Side-chain substitutions in a nanobody against a DinB-like protein

The starting design is a 113-residue nanobody modelled against a largely helical patch on a DinB-like domain-containing protein from Planctomycetota. All structures here are computed, and so is every verdict on whether binding rises, falls or holds. Numbering runs sequentially along each chain.

Target: MDVAWMMDRLERFPPVLMALLDSCSQEDALWRPNDDDWSILEIVCHLTDEDLDDFGTRLRLLLESPESDWPKIDPQAAVTERQYRERNLQTTLREFVAVRRTKIGWLRTMVDADYEVEARHPALNHPEHGTMSAGALLASWCAHDALHLRQVAHRLHQLTDFRAGDHDIGYAGDW

Starting nanobody: QVQLQESGGGLVQPGGSLRLSCAASGTTFIFDYMGWYRQAPGKERELVASIGFDGSTDYAESVEGRFTISRDNVKNTLYLQMNSLKPEDTAMYYCRDFRYGSWGQGTQVTVSS

Here is the predicted structure of the unmutated complex.
């Protein structure tokens, strides 16, 4: 696995997200297509917390202290417990940039680490994916950025449809 | 509920130093990432410095080399040592908890001859 390539993707993601959302109003950032879907703001809060609680923390534990237990994560509960809907989008984006930069600073010291080391805790091994290696965790971190970028794009598409009123947007194609 | 209380602001001459403190309390005391923001009159709040529970730090370019963020995890207190202060550092300084999104009330720093 090209570890340097993965680290470069992680480093370059926050500026992309900031550029995509620099003109997004707070009202649009809070907009949900239905009660079960996250708004853009909630997605950005989630990305920040996943750097803090999941990928950044778990990768560090796996590489530095593989015998350690991992803290539990509940992304859906975090929405209310951490007051995502009370936050400001632009503040949250700047905090995401700062957190990711700090995690990358540490990660760049680990370019020569053993990315074949595997998670010891049974709850971290998936029936469909086998054992979780540090390489798989790093690659999953990059993939998680891409999946949430797609989710943000989907919200923007839905928001465009909502704001179009009676004007049909089907000329652009189906999502 | 998280409560944040800033202190240590004041009036200083250019080139002077100040140390800001932020006491953090609440029903849950796990403060992973915290930071200092500042807001000059007519400007938006800007992130000045942040620090993780593990001691890792990040600084705005405008303050790097002059300001030092630190924390005491036993006392749940965040610090900002500000050296070589300039008139453009004049602002209200706010403590912030990234995980719960809490703000302090702010402490005024004024750098003037």
């Amino acid at each position: 696995m090209d570890v340097a390539w993965m680290m470069d993707r992680l480093e370059r993601f926050p500026p992309v997200l900031m550029a995509l959302l620099d003109s997004c109003s707070q009202e649009d950032a809070l907009w949900r297509p239905n009660d079960d879907d996250w708004s853009i703001l909630e997605i950005v809060c989630h990305l920040t917390d996943e750097d803090l609680d999941d990928f950044g923390t778990r990768l560090r534990l796996l590489l530095e202290s593989p015998e350690s237990d991992w803290p539990k994560i509940d992304p859906q509960a975090a929405v209310t417990e951490r007051q995502y809907r009370e936050r400001n989008l632009q503040t949250t984006l700047r905090e995401f940039v700062a957190v990711r930069r700090t995690k990358i600073g540490w990660l760049r010291t680990m370019v020569d680490a053993d990315y074949e080391v595997e998670a010891r805790h049974p709850a971290l091994n998936h029936p469909e994916h086998g054992t979780m290696s540090a390489g798989a965790l790093l690659a999953s971190w990059c993939a998680h950025d891409a999946l949430h970028l797609r989710q943000v794009a989907h919200r923007l598409h839905q928001l465009t449809d909502f704001r179009a009123g009676d004007h049909d947007i089907g000329y652009a194609g189906d999502w | 509920q998280v409560q944040l209380q800033e202190s240590g602001g004041g009036l200083v001459q250019p080139g002077g130093s100040l140390r800001l403190s932020c006491a953090a309390s609440g029903t849950t005391f796990i403060f992973d990432y915290m930071g200092w923001y500042r807001q000059a009159p007519g400007k938006e709040r800007e992130l000045v410095a942040s620090i993780g529970f593990d001691g890792s730090t990040d600084y705005a370019e405008s303050v790097e080399g002059r300001f030092t963020i630190s924390r005491d995890n036993v006392k749940n207190t965040l610090y900002l040592q500000m050296n070589s202060l300039k008139p453009e550092d004049t602002a209200m300084y706010y403590c912030r908890d990234f995980r719960y999104g809490s703000w302090g009330q702010g402490t005024q720093v004024t750098v003037s001859s």

The nanobody's Tyr33 in CDR1 and Phe98 in CDR3 meet around target Val99, and its framework Tyr37 hydrogen-bonds to target Glu95. Binder Asp54 and Asp58 pair with target Arg60 and Arg101, while binder Arg96 and Arg99 pair with target Glu95 and Asp53. This design is the current lead until a mutant improves on it.

The first mutant changes serine 56 to proline in CDR2 and glycine 101 to glutamine in CDR3, residues that graze target Thr102 and Arg87, respectively. The prediction: a much worse binder. No reliable pose emerges. Either substitution could strain its loop, since proline restricts the backbone and glycine permits unusual turns.

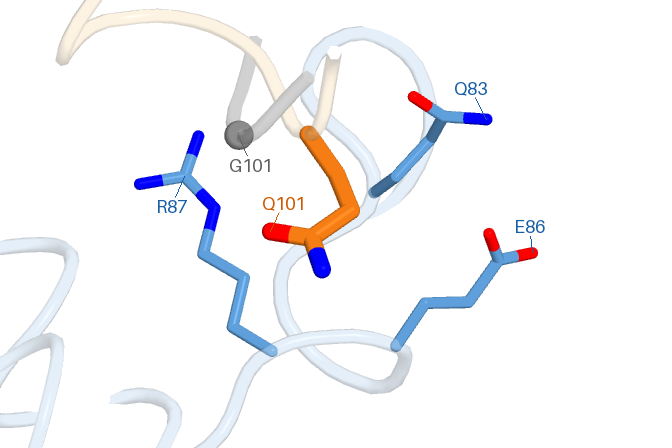
Glycine 101 to glutamine near target Gln83, Glu86 and Arg87, with the old side chain gray, the new one orange and target residues blue. These views use one predicted model apiece and draw its polar contacts as dashes; the discussion ignores those that don't recur across predictions.

Next comes phenylalanine 98 to valine. The old ring rests against target Glu95 and Val99, and its backbone hydrogen-bonds to target Arg87. Predicted binding is severely impaired. The model cannot place the nanobody with confidence, probably because short, branched valine cannot fill the ring's space.

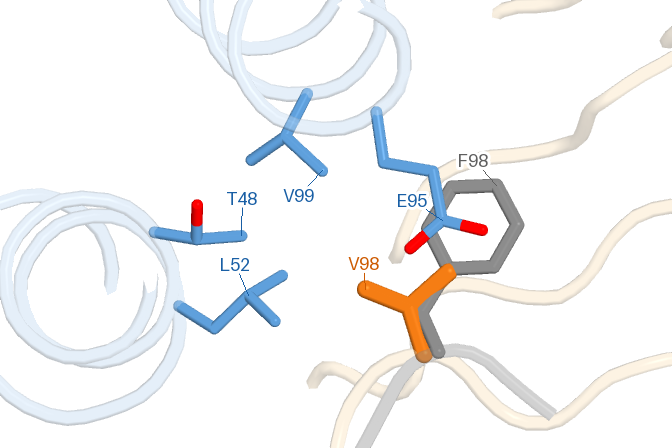
Phenylalanine 98 to valine, with target Thr48, Leu52, Glu95 and Val99.

Tyrosine 33 to serine removes a ring lying across target Leu52, Val99 and Thr102. This variant is expected to keep roughly the same affinity, and the lead stays. Serine only brushes Leu52 and Val99, but binder Ser56 now settles against Thr102, which may compensate.

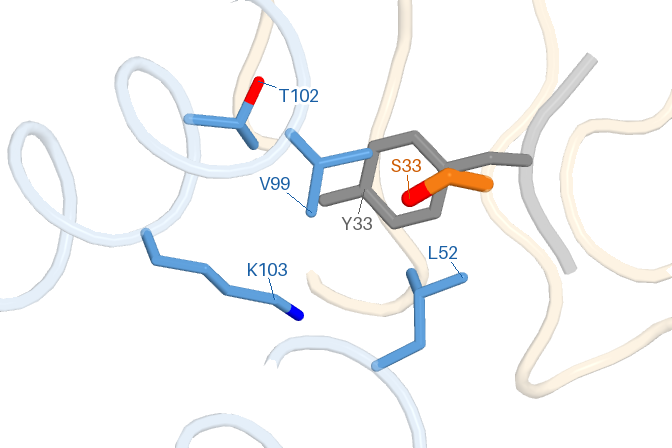
Tyrosine 33 to serine, with target Leu52, Val99, Thr102 and Lys103.

Aspartate 54 to leucine is paired with tyrosine 100 to lysine. The aspartate forms a salt bridge with target Arg60, and the CDR3 tyrosine leans on target Arg82. The computed consequence for complex formation is a large loss. No dependable pose remains. Leucine cannot form the bridge and lysine may repel Arg82, so either could be responsible.

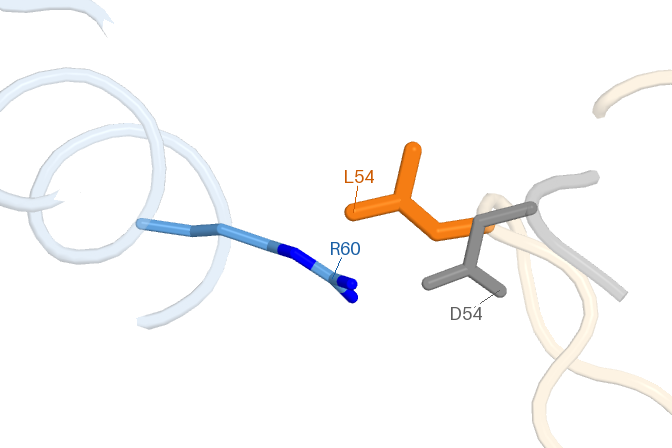
Aspartate 54 to leucine, overlaid on the lead's pose, with target Arg60.

Aspartate 32 in CDR1 sits near the like-charged target Asp53, and phenylalanine 98 lies against target Glu95 and Val99. Swap in isoleucine at both and the nanobody ends up a far weaker predicted binder. Its placement becomes uncertain. Given the valine result, losing the ring could suffice to explain this.

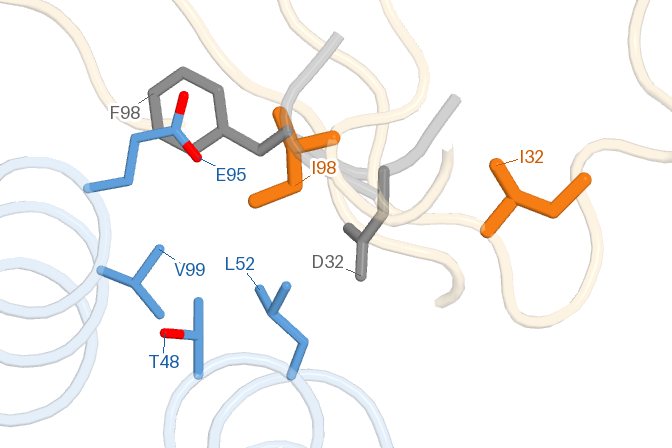
Phenylalanine 98 and aspartate 32 to isoleucine, with target Thr48, Leu52, Glu95 and Val99.

Another mutant combines tyrosine 33 to phenylalanine with methionine 34 to leucine. The tyrosine covers target Leu52, Val99 and Thr102, while the methionine makes no lasting target contact. Under this pair, modelled binding is better, and the mutant becomes the current lead. Phe33 keeps the same neighbors, and Leu34 stays off the target. Dropping the hydroxyl may suit this mostly nonpolar patch, or leucine may steady the fold; the two effects are not separated.

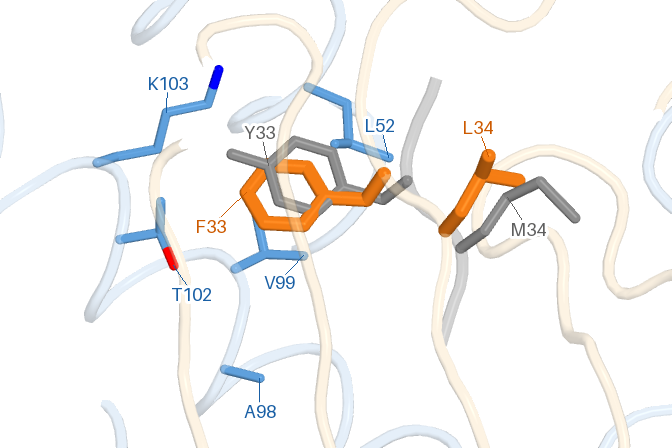
Tyrosine 33 to phenylalanine and methionine 34 to leucine, with target Leu52, Ala98, Val99, Thr102 and Lys103.

Phenylalanine 98 to tyrosine adds a hydroxyl to the ring beside target Glu95 and Val99. The result: a worse predicted binder. Those contacts and the backbone bond to target Arg87 persist, so they do not explain the drop. The hydroxyl may be costly to bury.

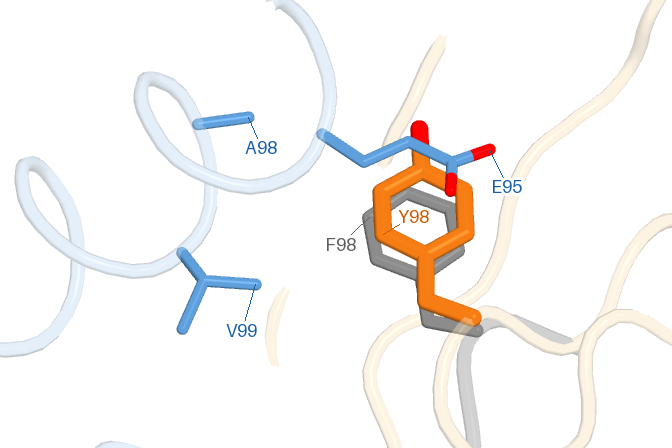
Phenylalanine 98 to tyrosine, with target Glu95, Ala98 and Val99.

Tyrosine 100 to aspartate replaces the ring against target Arg82 with a small acid. Computed binding is essentially preserved, and the lead is unchanged. Aspartate only skims target Arg82, Gln83 and Arg87. The ring seems dispensable, at least when its replacement suits the nearby positive charges.

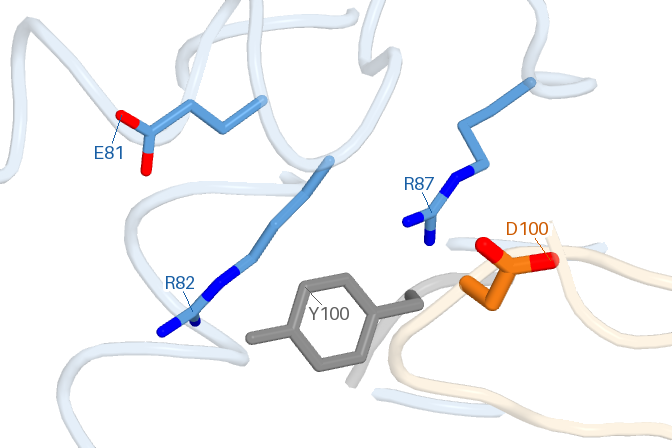
Tyrosine 100 to aspartate, with target Glu81, Arg82 and Arg87.

Phenylalanine 33 to leucine revisits the contact with target Leu52, Val99 and Thr102. This variant is predicted to lose much of its affinity. Leucine holds only Val99, and binder Tyr37 slips off target Thr91. Since the smaller serine was tolerated in the starting design, lost bulk is an incomplete explanation; leucine's branched shape may disturb how the nanobody sits.

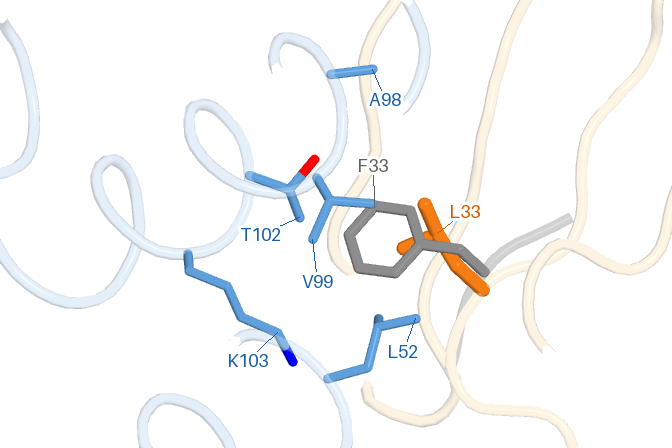
Phenylalanine 33 to leucine, with target Leu52, Ala98, Val99, Thr102 and Lys103.

Phenylalanine 33 to isoleucine and phenylalanine 98 to alanine together remove both rings flanking target Val99. For complex formation, the model indicates a heavy loss. It finds no convincing pose, consistent with the earlier aliphatic replacements at each position.

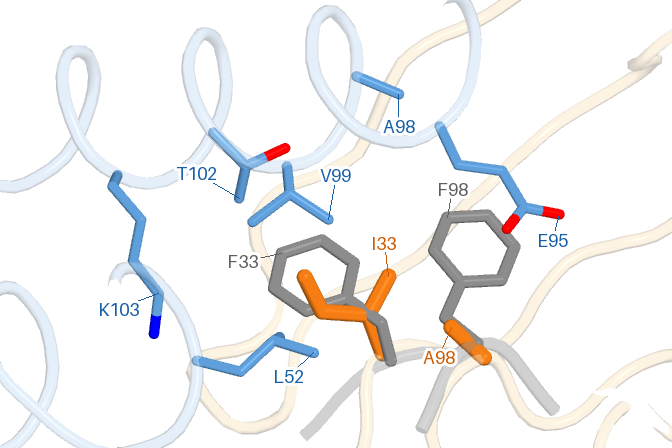
Phenylalanine 33 to isoleucine and phenylalanine 98 to alanine, overlaid on the lead's pose, with target Leu52, Glu95, Ala98, Val99, Thr102 and Lys103.

Aspartate 58 in CDR2 lies against target Arg101 and forms a salt bridge with it. Change aspartate 58 to asparagine and the expected result is a much weaker binder. No trustworthy pose is found. Asparagine is nearly the same size but neutral, so the charge is probably what matters.

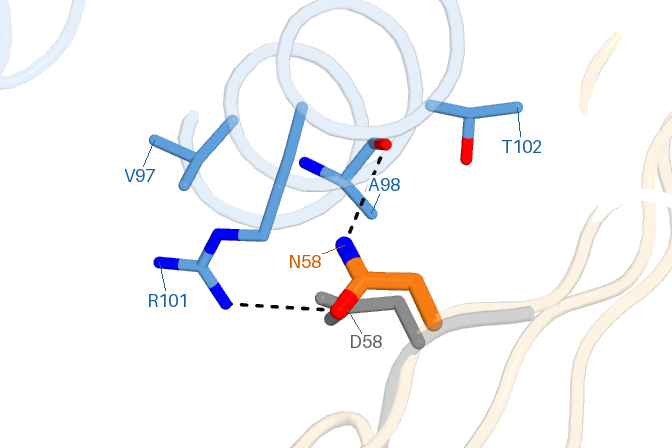
Aspartate 58 to asparagine, with target Val97, Ala98, Arg101 and Thr102.

Aspartate 32 to tryptophan comes with arginine 99 to lysine. In the current lead, the aspartate touches target Leu52. The arginine bridges to target Asp53, lies against the like-charged Arg82 and bonds through its backbone to Arg87. Under these substitutions, predicted binding is about the same, so neither is kept. Lysine reproduces the arginine's contacts, suggesting that either cation serves, while tryptophan merely grazes Leu52.

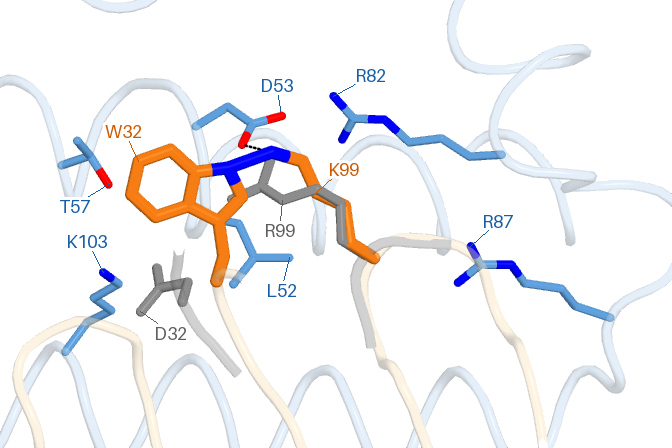
Arginine 99 to lysine and aspartate 32 to tryptophan, with target Leu52, Asp53, Thr57, Arg82, Arg87 and Lys103.

Aspartate 54 to arginine and tyrosine 100 to asparagine alter the partners of target Arg60 and Arg82, respectively. The model's verdict: a far worse binder. The pose is unresolved. Because position 100 tolerated aspartate, the likelier cause is a positive charge facing Arg60, though this is not isolated.

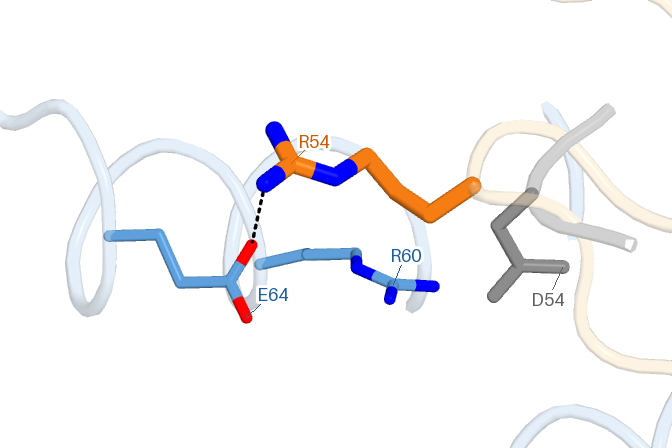
Aspartate 54 to arginine, with target Arg60 and Glu64.

Serine 56 to glycine trims a residue in faint contact with target Thr102. Modelled binding is improved, making this the current lead. Glycine remains at the fringe, but binder Asp58 now also rests on target Ala98. A more flexible backbone may let CDR2 settle closer, which would also fit the poor showing of the proline-containing mutant.

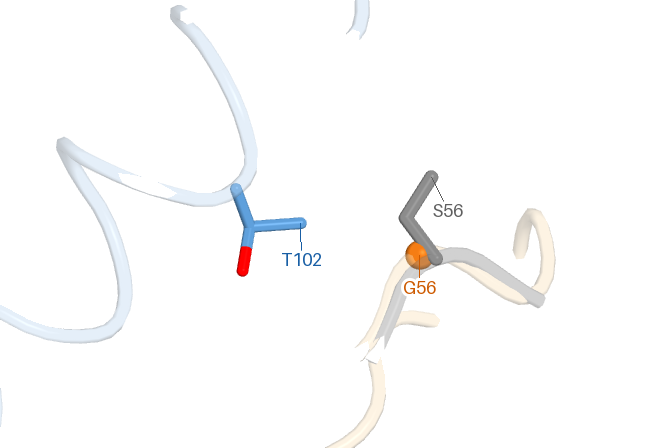
Serine 56 to glycine, with target Thr102.

Phenylalanine 31 to isoleucine in CDR1 joins phenylalanine 53 to lysine in CDR2; neither ring touches the target consistently. The variant gains predicted affinity and becomes the current lead. The new side chains also stay clear, yet binder Asp54 gains a salt bridge to target Lys103, and binder Arg96 rests against target Glu95. Less favorably, binder Asp32 approaches target Asp53, and binder Arg99 loses its packing against target Arg82. The benefit is probably indirect, through loop positioning, and cannot be assigned to either substitution.

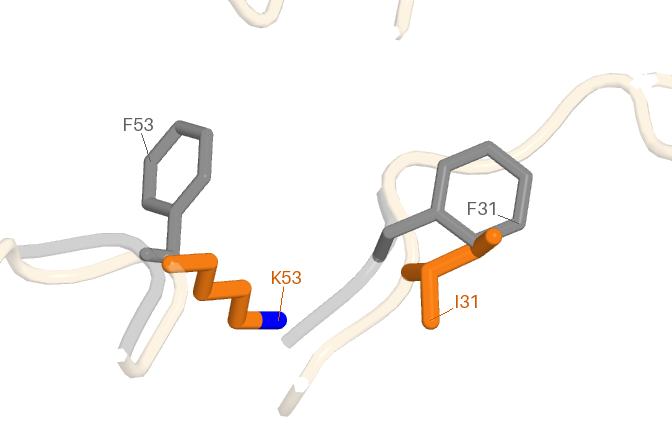
Phenylalanine 31 to isoleucine and phenylalanine 53 to lysine, with no target residue close enough to draw.

Serine 50 to threonine in CDR2 accompanies arginine 96 to leucine in CDR3. The serine brushes target Ala98, and the arginine bridges to target Glu95 despite the nearby positive Arg87. The expected effect on complex formation is a large loss. No stable placement emerges. The missing salt bridge is a plausible cause, although threonine could also crowd the interface.

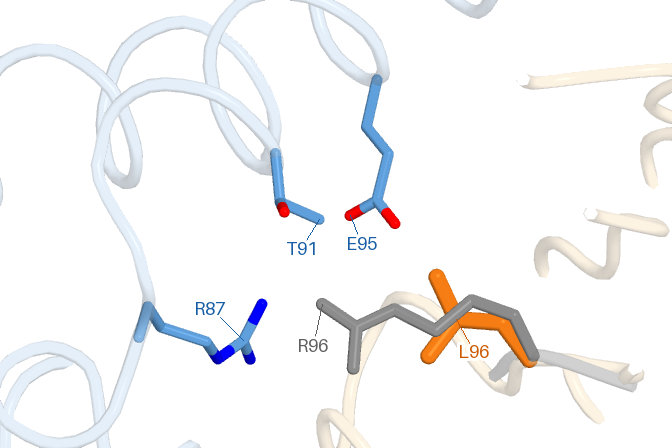
Arginine 96 to leucine, overlaid on the lead's pose, with target Arg87, Thr91 and Glu95.

The best design overall carries Ile31, Phe33, Leu34, Lys53 and Gly56. It is predicted to bind far better than the starting nanobody, with a confidently modelled interface.

Final nanobody: QVQLQESGGGLVQPGGSLRLSCAASGTTFIIDFLGWYRQAPGKERELVASIGKDGGTDYAESVEGRFTISRDNVKNTLYLQMNSLKPEDTAMYYCRDFRYGSWGQGTQVTVSS

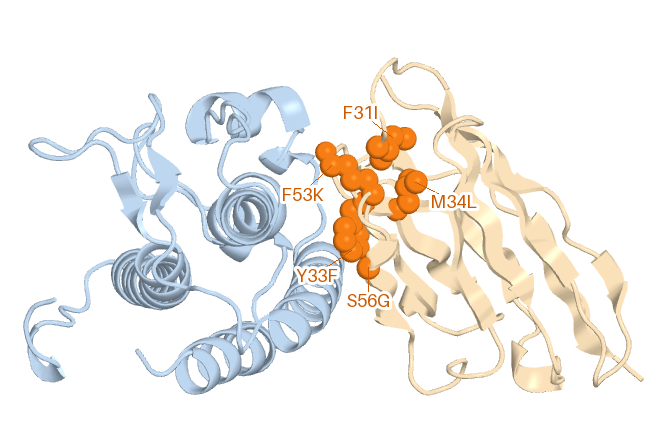
The final complex, with the target pale blue, the nanobody pale orange and side chains that differ from the start as orange spheres.

For this target, the predictions favor a nonpolar center surrounded by matched charges. At the center, binder position 98 wants phenylalanine against target Glu95 and Val99. Position 33 does best with phenylalanine, tested alongside Leu34, over target Leu52, Val99 and Thr102, though serine is tolerated.

Around them, the favored binder has Asp58 facing target Arg101, Asp54 facing Arg60 and Lys103, Arg96 and Tyr37 facing Glu95, and a cation at position 99 near Asp49 and Asp53. The evidence is firmest for Asp58, the only one of these substituted alone. Glycine is favored at binder position 56, positions 32 and 100 appear more forgiving, and residues that never touch the target can still help. The predictions argue against branched aliphatic side chains at 33 or 98, a hydroxyl on the ring at 98, and neutralizing or reversing the salt-bridging charges.